# A minibinder at the surface of a dUTPase

The target is a dUTPase from Bacillales.

Target sequence: MNIAKLRGLQKILDNRIIKQHGLEGQNLVTNLILALQVEIAELANETRCFKHWSNKGPSERETILTEFVDGLHFILSISNQLDITIEFRCEDETEKTMVGTFNKLFYYVGEMWDTAHNYLGSKLQIADDVEIVFNLFMRLGTKHLGFAHEAIEQAYLEKNKVNHQRQDDGY

Starting binder sequence: MLTVTEQALEELSAVMKMEKADQPAPMEELLEKYRGNEEFEHFARRFVRREARNGDEAFKRILRKYGLDR

The two are predicted to dock like this:
Amino acid sequence: MNIAKLRGLQKILDNRIIKQHGLEGQNLVTNLILALQVEIAELANETRCFKHWSNKGPSERETILTEFVDGLHFILSISNQLDITIEFRCEDETEKTMVGTFNKLFYYVGEMWDTAHNYLGSKLQIADDVEIVFNLFMRLGTKHLGFAHEAIEQAYLEKNKVNHQRQDDGY
Amino acid sequence: MLTVTEQALEELSAVMKMEKADQPAPMEELLEKYRGNEEFEHFARRFVRREARNGDEAFKRILRKYGLDR
């Protein structure tokens, strides 16, 4: 999977949205971090992994993959807003269970917010925080959810095309 | 010209990029060198806690030695 390509595609879409809504020059990082947390929660809801009180199974895999790439969208947007690069790391920080990995992911997103909010000038530290979030999120998708990198990339490209169409249609 | 804090954070980032086995000794040196620098101690504590939680025995020792679990 080519992260630099996806960041480039995301930057084009993000710049369209910024221009269309008159958001030039605004720091959108705090909004994007909240949006990421919402998408992580929506992904967890589609898996239903935490619902020990229910016999209902997870949503269809296509639905789960769609929610996954929505989260990926916001991670890429954050990296672009902060003008940082992200790379795959060899460390596997997932927990034994999917629920554990989701909780750990929220913990790392919280650290990312803290750095962005309280230490904005610490560019090297915020870059590390974003990269940790990206890697744990991707391993949630590949290890716990069973998606191949190729499937994730293809779903991202499809969603990016749809998002551009929404801007063309005036949404 | 870097401020003291900017220099401290650059040195921290350099240690974080080293091979895992090489990190503990330089990290201790930085903890001593930049003692009292609030921003440095914030990020150094986070890194040491993370490495210790991930099972690194040298960083578990550093965590305890410098009281970074508080």
């Amino acid at each position: 999977m080519n992260i630099a390509k996806l960041r480039g595609l995301q930057k084009i879409l993000d710049n369209r949205i910024i221009k269309q809504h008159g958001l030039e020059g605004q720091n959108l990082v705090t909004n994007l971090i909240l949006a990421l947390q919402v998408e992580i929660a929506e992904l967890a809801n589609e898996t239903r992994c935490f619902k020990h009180w229910s016999n209902k199974g997870p949503s269809e895999r296509e639905t789960i993959l769609t929610e996954f790439v929505d989260g990926l969208h916001f991670i890429l947007s954050i990296s672009n807003q902060l003008d940082i690069t992200i790379e795959f790391r060899c460390e596997d920080e997932t927990e034994k269970t999917m629920v554990g990995t989701f909780n750990k992911l929220f913990y790392y997103v919280g650290e990312m917010w803290d750095t962005a909010h309280n230490y904005l000038g610490s560019k090297l530290q915020i870059a590390d925080d974003v990269e940790i979030v990206f890697n744990l999120f991707m391993r949630l998708g590949t290890k716990h959810l069973g998606f191949a990198h190729e499937a994730i990339e293809q779903a991202y490209l499809e969603k990016n095309k749809v998002n551009h169409q929404r801007q063309d249609d005036g949404y | 010209m870097l401020t003291v804090t900017e220099q401290a954070l650059e040195e921290l980032s350099a240690v974080m990029k080293m091979e895992k086995a090489d990190q503990p000794a330089p990290m201790e040196e930085l903890l001593e060198k930049y003692r009292g620098n609030e921003e440095f101690e914030h990020f150094a504590r986070r890194f040491v806690r993370r490495e210790a939680r991930n099972g690194d025995e040298a960083f578990k020792r550093i965590l305890r030695k410098y009281g970074l679990d508080r």

All structures and all changes in binding described here are computed predictions, and none has been checked by measurement.

## Around the target's Tyr119 and Leu124

The first step applies F43D/N54I to the starting design, our current lead. In the binder's helix 3, Phe43 lies against the target's Thr115, Tyr119, Ser122 and Gln125, while Asn54 grazes Glu93 and Lys104. Does this pair damage the interface?

Yes, predicted binding suffers badly, and no reliable bound arrangement emerges. Replacing a broad aromatic ring with a small charged group probably costs packing, although N54I may share the blame.

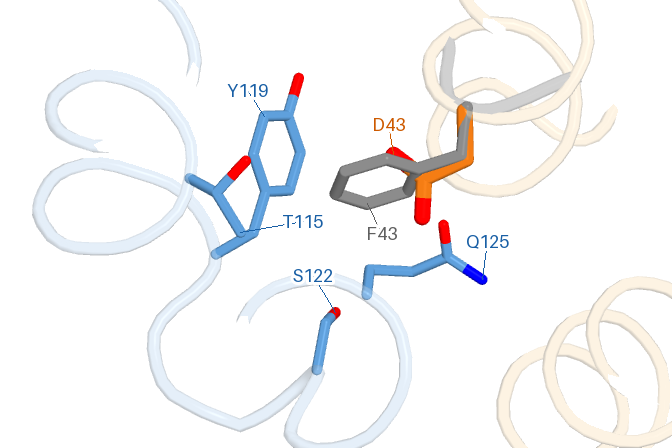
F43D, laid onto the earlier design's pose beside target Thr115, Tyr119, Ser122 and Gln125, with the old side chain gray, the new one orange and target residues blue. Dashes in these pictures mark polar contacts in a single prediction; the text goes by what most predictions agree on, which may be fewer bonds.

Next comes E10S/M16F/H42G. The binder's Glu10 and Met16, in helix 1, rest on the target's Leu124 and Asp128 respectively, and His42, in helix 3, leans on Tyr119. Would you call this a gain, a loss or neutral?

It is a large predicted loss, with no convincing placement on the target. Glycine removes the ring beside Tyr119 and tends to loosen helices, while phenylalanine offers little to an aspartate. Either could matter.

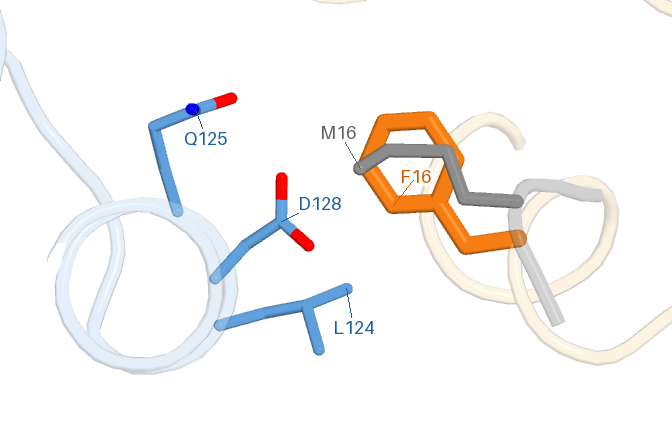
M16F near target Leu124, Gln125 and Asp128.

With E10N/K20L/E39K, Glu10 changes along with Lys20, which sits in helix 2 and forms a salt bridge to the target's Glu91. The binder's Glu39, in helix 3, lies against Tyr119 and hydrogen-bonds to Ser122. How does this variant compare with the current lead?

It is predicted to bind far worse, and its position is uncertain. Leucine cannot form a salt bridge, and lysine cannot accept a hydrogen bond as glutamate does, so both are plausible causes.

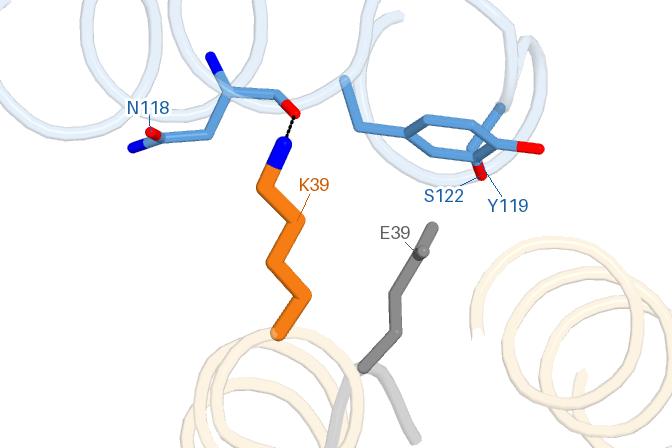
E39K near target Asn118, Tyr119 and Ser122.

S13W/E39K pairs the same charge reversal with a change at the binder's Ser13, which touches the target's Leu124 from helix 1. Does this variant hold on more tightly?

Seemingly not: its predicted grip loosens, and it finds no dependable pose. Tryptophan may crowd a spot that fits serine, but Glu39 is gone too, so the effects cannot be separated.

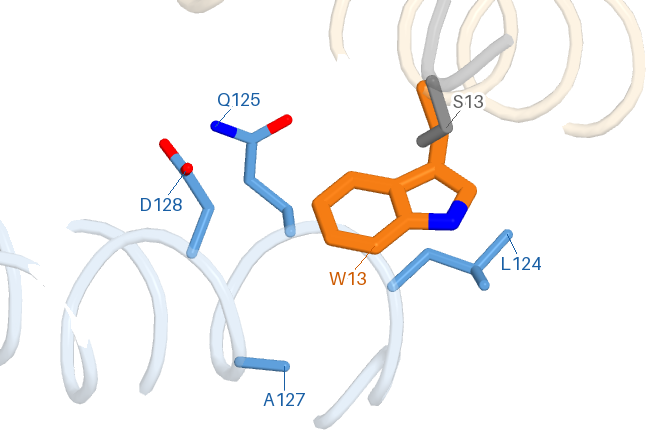
S13W near target Leu124, Gln125, Ala127 and Asp128.

E39L/F43S/R50M runs along helix 3. Besides Glu39 and Phe43, it replaces Arg50, which rests on the target's Tyr108 and Ile132 and pairs with Asp128, close to the like-charged Arg89. Would binding be better or worse?

Much worse, the prediction says, with no trustworthy complex. A hydrogen bond acceptor, an aromatic ring and a positive charge disappear together, which may strip too much from this face of the helix.

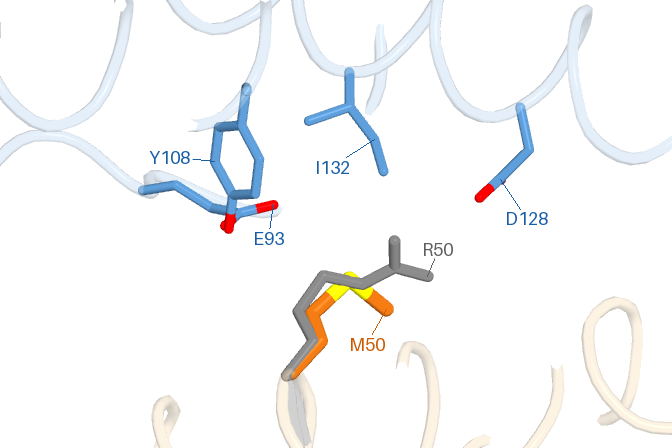
R50M, laid onto the earlier design's pose beside target Glu93, Tyr108, Asp128 and Ile132.

E10A on its own shortens the binder glutamate that lies against the target's Leu124. Does it improve or worsen binding?

Neither: it looks neutral in the prediction, and the starting design remains the current lead. Alanine only brushes Leu124, suggesting that the longer side chain contributes little.

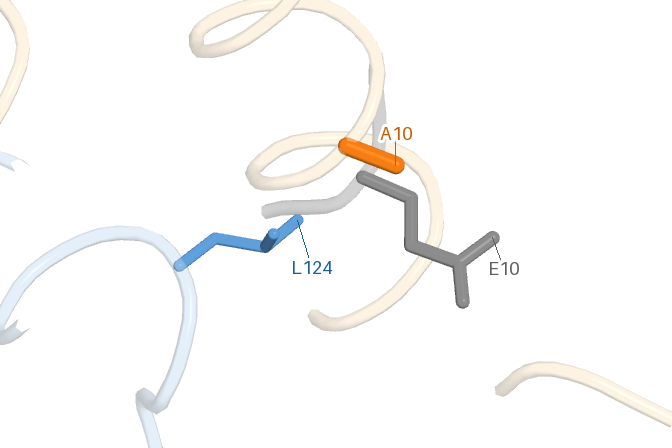
E10A beside target Leu124.

## Facing the target's acidic residues

Consider L9R/R46K. The binder's Leu9, in helix 1, skims the target's Ser122 and Gln125. Arg46, in helix 3, lies against Glu111, hydrogen-bonds to Thr115 and forms a salt bridge with Asp129. Is the interface harmed?

Yes, binding is expected to suffer severely, and no clear pose is found. Lysine keeps the charge but lacks arginine's flat guanidinium group, which can bond in several directions at once. That may matter here, though the new Arg9 could also interfere.

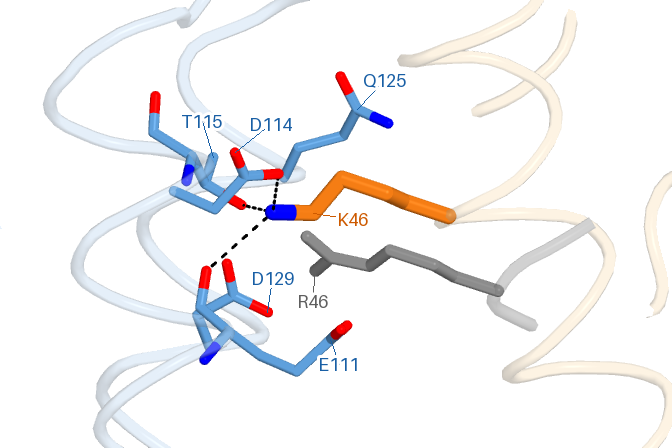
R46K near target Glu111, Asp114, Thr115, Gln125 and Asp129.

M16T shortens the binder methionine that rests on the target's Asp128. Is that a gain, a loss or neutral?

It is predicted to be neutral and is not kept. Thr16 makes no lasting contact with the target, so methionine's touch on the aspartate was probably worth little.

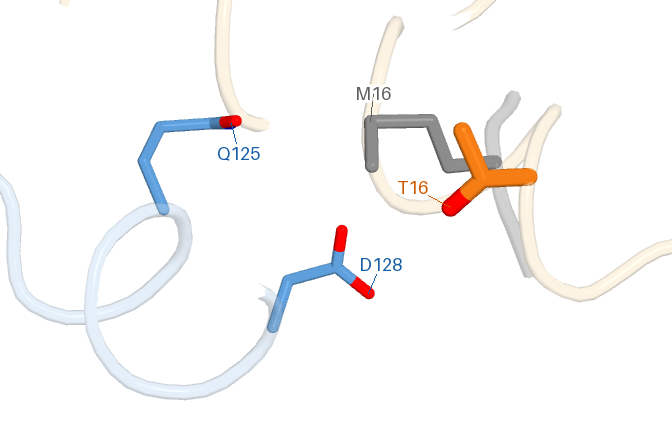
M16T near target Gln125 and Asp128.

L9S/R46Q returns to the leucine at the edge of the target's Ser122 and Gln125, and to the arginine reaching Glu111, Thr115 and Asp129. How does it measure up to the current lead?

Its computed binding is far weaker, with no settled placement. Glutamine can hydrogen-bond but cannot form a salt bridge to Asp129. Position 46 is the likelier culprit, given Leu9's light contacts, but neither mutation is isolated.

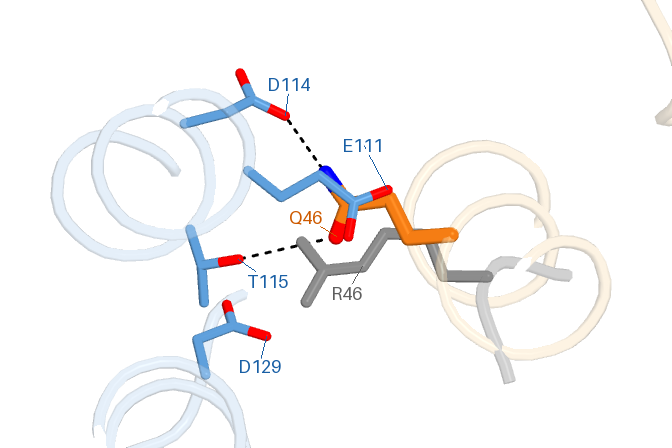
R46Q near target Glu111, Asp114, Thr115 and Asp129.

L9N/M16R changes that same leucine together with the methionine lying on the target's Asp128. Does the binder grip more tightly?

Seemingly yes: predicted binding improves, and this variant becomes the current lead. Arg16 forms salt bridges with the target's Asp128 and Glu131, despite sitting near Arg89. Asn9 lightly touches Ser122, Leu124 and Gln125, and the binder's Asn54 gains a hydrogen bond to Glu93. Matching an acidic patch with a positive charge is the likely benefit, which would also explain why threonine added nothing. Asn9 may contribute too.

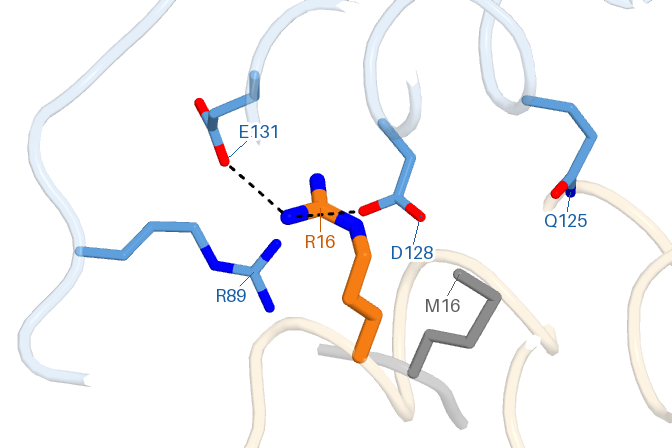
M16R near target Arg89, Gln125, Asp128 and Glu131.

## Along the binder's helix 3

E39S, made on the new lead, shortens the glutamate that lies against the target's Tyr119 and hydrogen-bonds to Ser122. Will binding be better or worse?

Far worse, according to the prediction. Ser39 hardly reaches Tyr119 and loses the bond to Ser122. The binder's Asn9 picks up a bond to Ser122, and Arg50 pairs with Glu93, but these do not compensate. This lone mutation suggests that glutamate's reach and acceptor group matter, consistent with the earlier lysine and leucine variants.

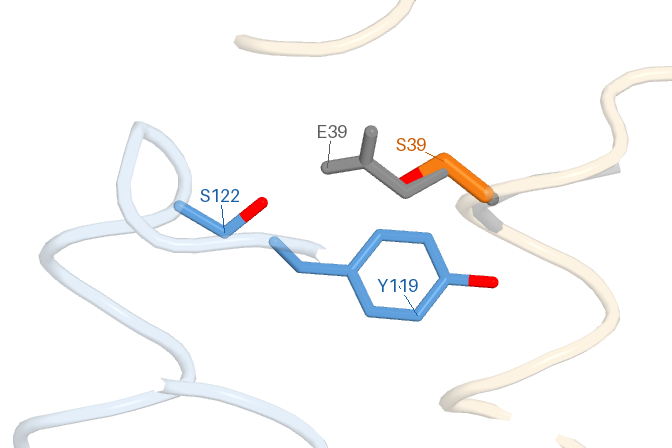
E39S beside target Tyr119 and Ser122.

R16H/K20N/R46T replaces positively charged binder residues. Arg16 pairs with the target's Asp128 and Glu131, Lys20 with Glu91, and Arg46 now with Glu111 as well as Asp129. Does this improve or worsen binding?

It sharply worsens predicted binding and leaves no credible pose. The replacements are shorter and largely uncharged, so they probably leave the target's carboxylates without partners.

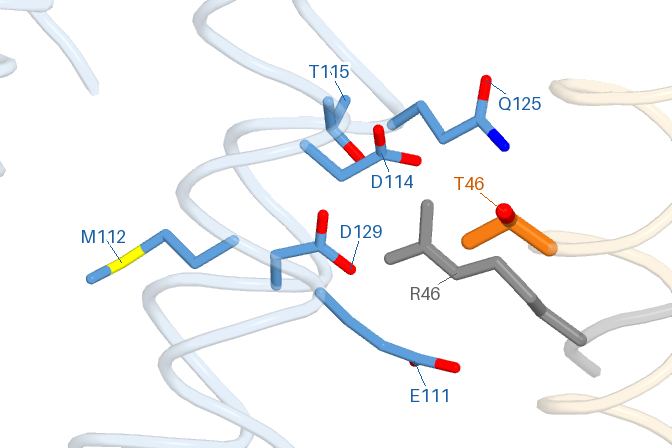
R46T near target Glu111, Met112, Asp114, Thr115, Gln125 and Asp129.

E51L alters a helix 3 glutamate that has no persistent contact with the target. Does it damage the interface?

No, binding is predicted to benefit, and E51L joins the current lead. Leu51 makes no lasting contact either, but the binder's Lys17 now rests on the target's Arg89, and Arg50 forms a salt bridge with Glu93. The effect seems indirect: removing a negative charge may ease the approach to an acidic surface, or leucine may steady the helix.

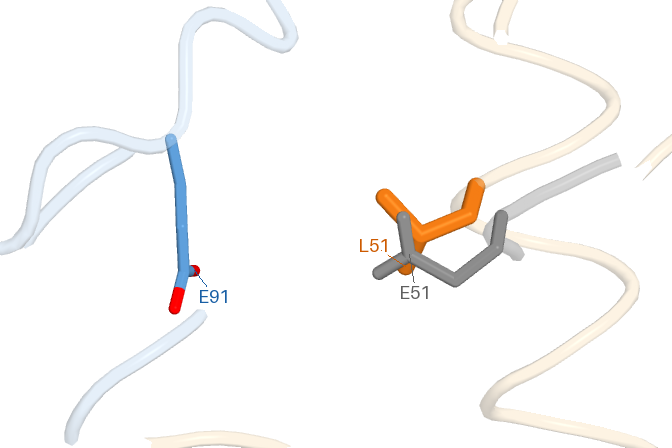
E51L with target Glu91.

In E39N/H42V/R50V, Glu39 changes along with His42, which lies on the target's Tyr119 and now hydrogen-bonds to Asp114. Arg50 currently pairs with Glu91 and Glu93 while resting on Tyr108 and Ile132. Gain, loss or neutral?

The computed result is a heavy loss, with no well-defined complex. Asparagine may fall short of Ser122, and valine neither supplies the polar contacts nor favors a helix. The individual costs remain unknown.

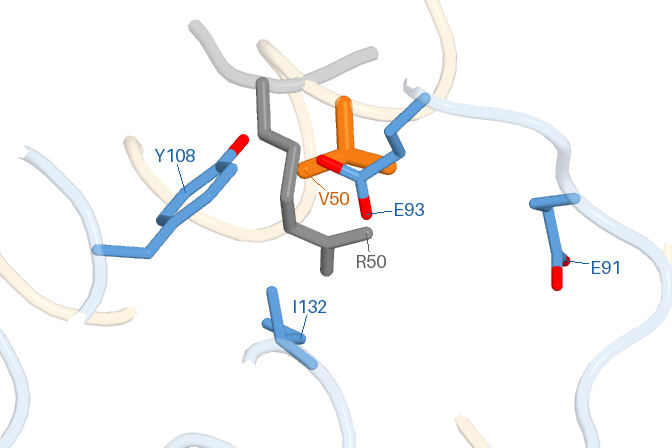
R50V near target Glu91, Glu93, Tyr108 and Ile132.

E10A/A44G/R64D revisits the binder glutamate on the target's Leu124. It also changes Ala44 in helix 3 and Arg64 in helix 4, neither of which keeps contact with the target. How does it compare with the current lead?

It is predicted to bind better, and all three mutations are carried forward. Ala10 just grazes Leu124, while Gly44 and Asp64 make no regular target contacts. The contacts do not explain the gain, and E10A alone was neutral in the starting design.

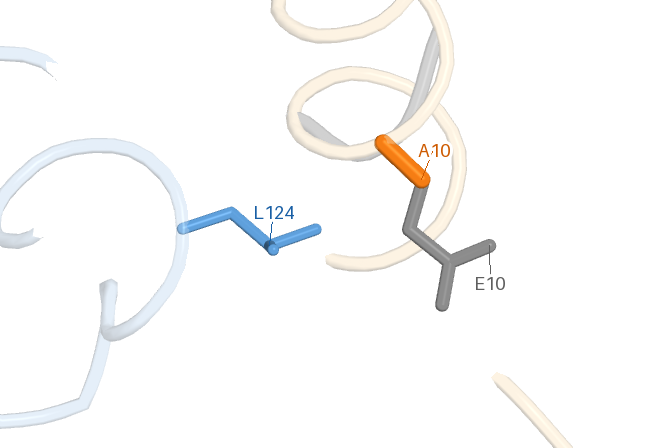
E10A beside target Leu124.

R46I/R53N replaces the binder arginine that bonds to the target's Glu111, Thr115 and Asp129, along with Arg53, further down helix 3, which skims Tyr107. Is the hold any tighter?

Seemingly not: the modelled grip is far looser, and the current lead stays. Ile46 only brushes Glu111, and Asn53 has no stable contact. Helix 1 changes partners too. Asn9 loses Gln125 and Ser13 its bond to Asp128, while Ser13 meets Leu124 and Arg16 bonds to Gln125. Losing Arg46's polar network is the likeliest cause, as in the lysine, glutamine and threonine variants, although position 46 never changes alone.

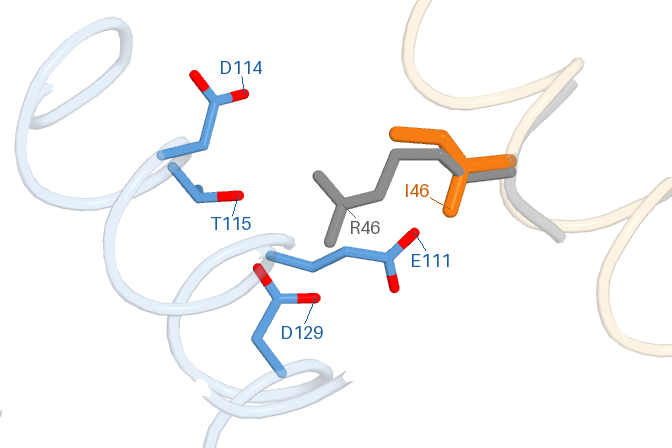
R46I near target Glu111, Asp114, Thr115 and Asp129.

## The whole interface

The best design carries L9N/E10A/M16R/A44G/E51L/R64D. It is predicted to bind far better than the starting design, with a confidently modelled interface.

Final binder sequence: MLTVTEQANAELSAVRKMEKADQPAPMEELLEKYRGNEEFEHFGRRFVRRLARNGDEAFKRILDKYGLDR

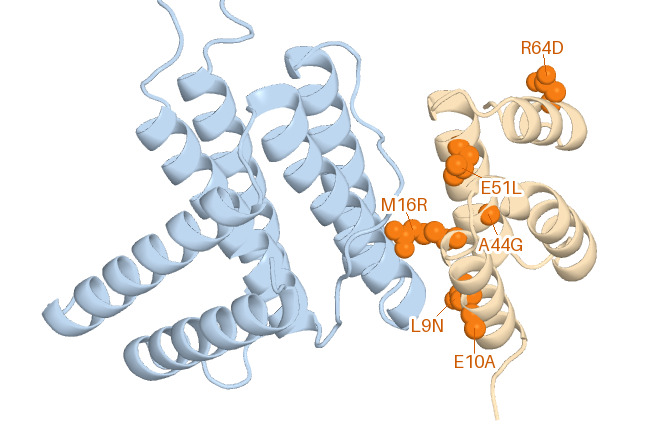
The final complex, with the target pale blue, the binder pale orange and side chains that differ from the start shown as orange spheres.

The predictions favor long, positively charged side chains facing this target's acids. The binder's Arg16 meets Glu91, Asp128 and Glu131, Arg46 engages Glu111, Thr115 and Asp129, and Arg50 pairs with Glu93 while lying on Tyr108 and Ile132.

Around the target's Tyr119, they favor glutamate at binder position 39, reaching Ser122, with the rings of His42 and Phe43 alongside. Glu39 has the most direct support, since the others change only in combinations. Small polar residues complete the modelled interface: the binder's Asn9 bonds to Gln125 through a backbone contact, Ser13 to Asp128, and Asn54 to Glu93 and Lys104.

Position 10 tolerates alanine, and leucine is favored over glutamate at position 51. The predictions argue against shortening Glu39, swapping Arg46 even for lysine, or stripping the rings and charges from helix 3's contact face.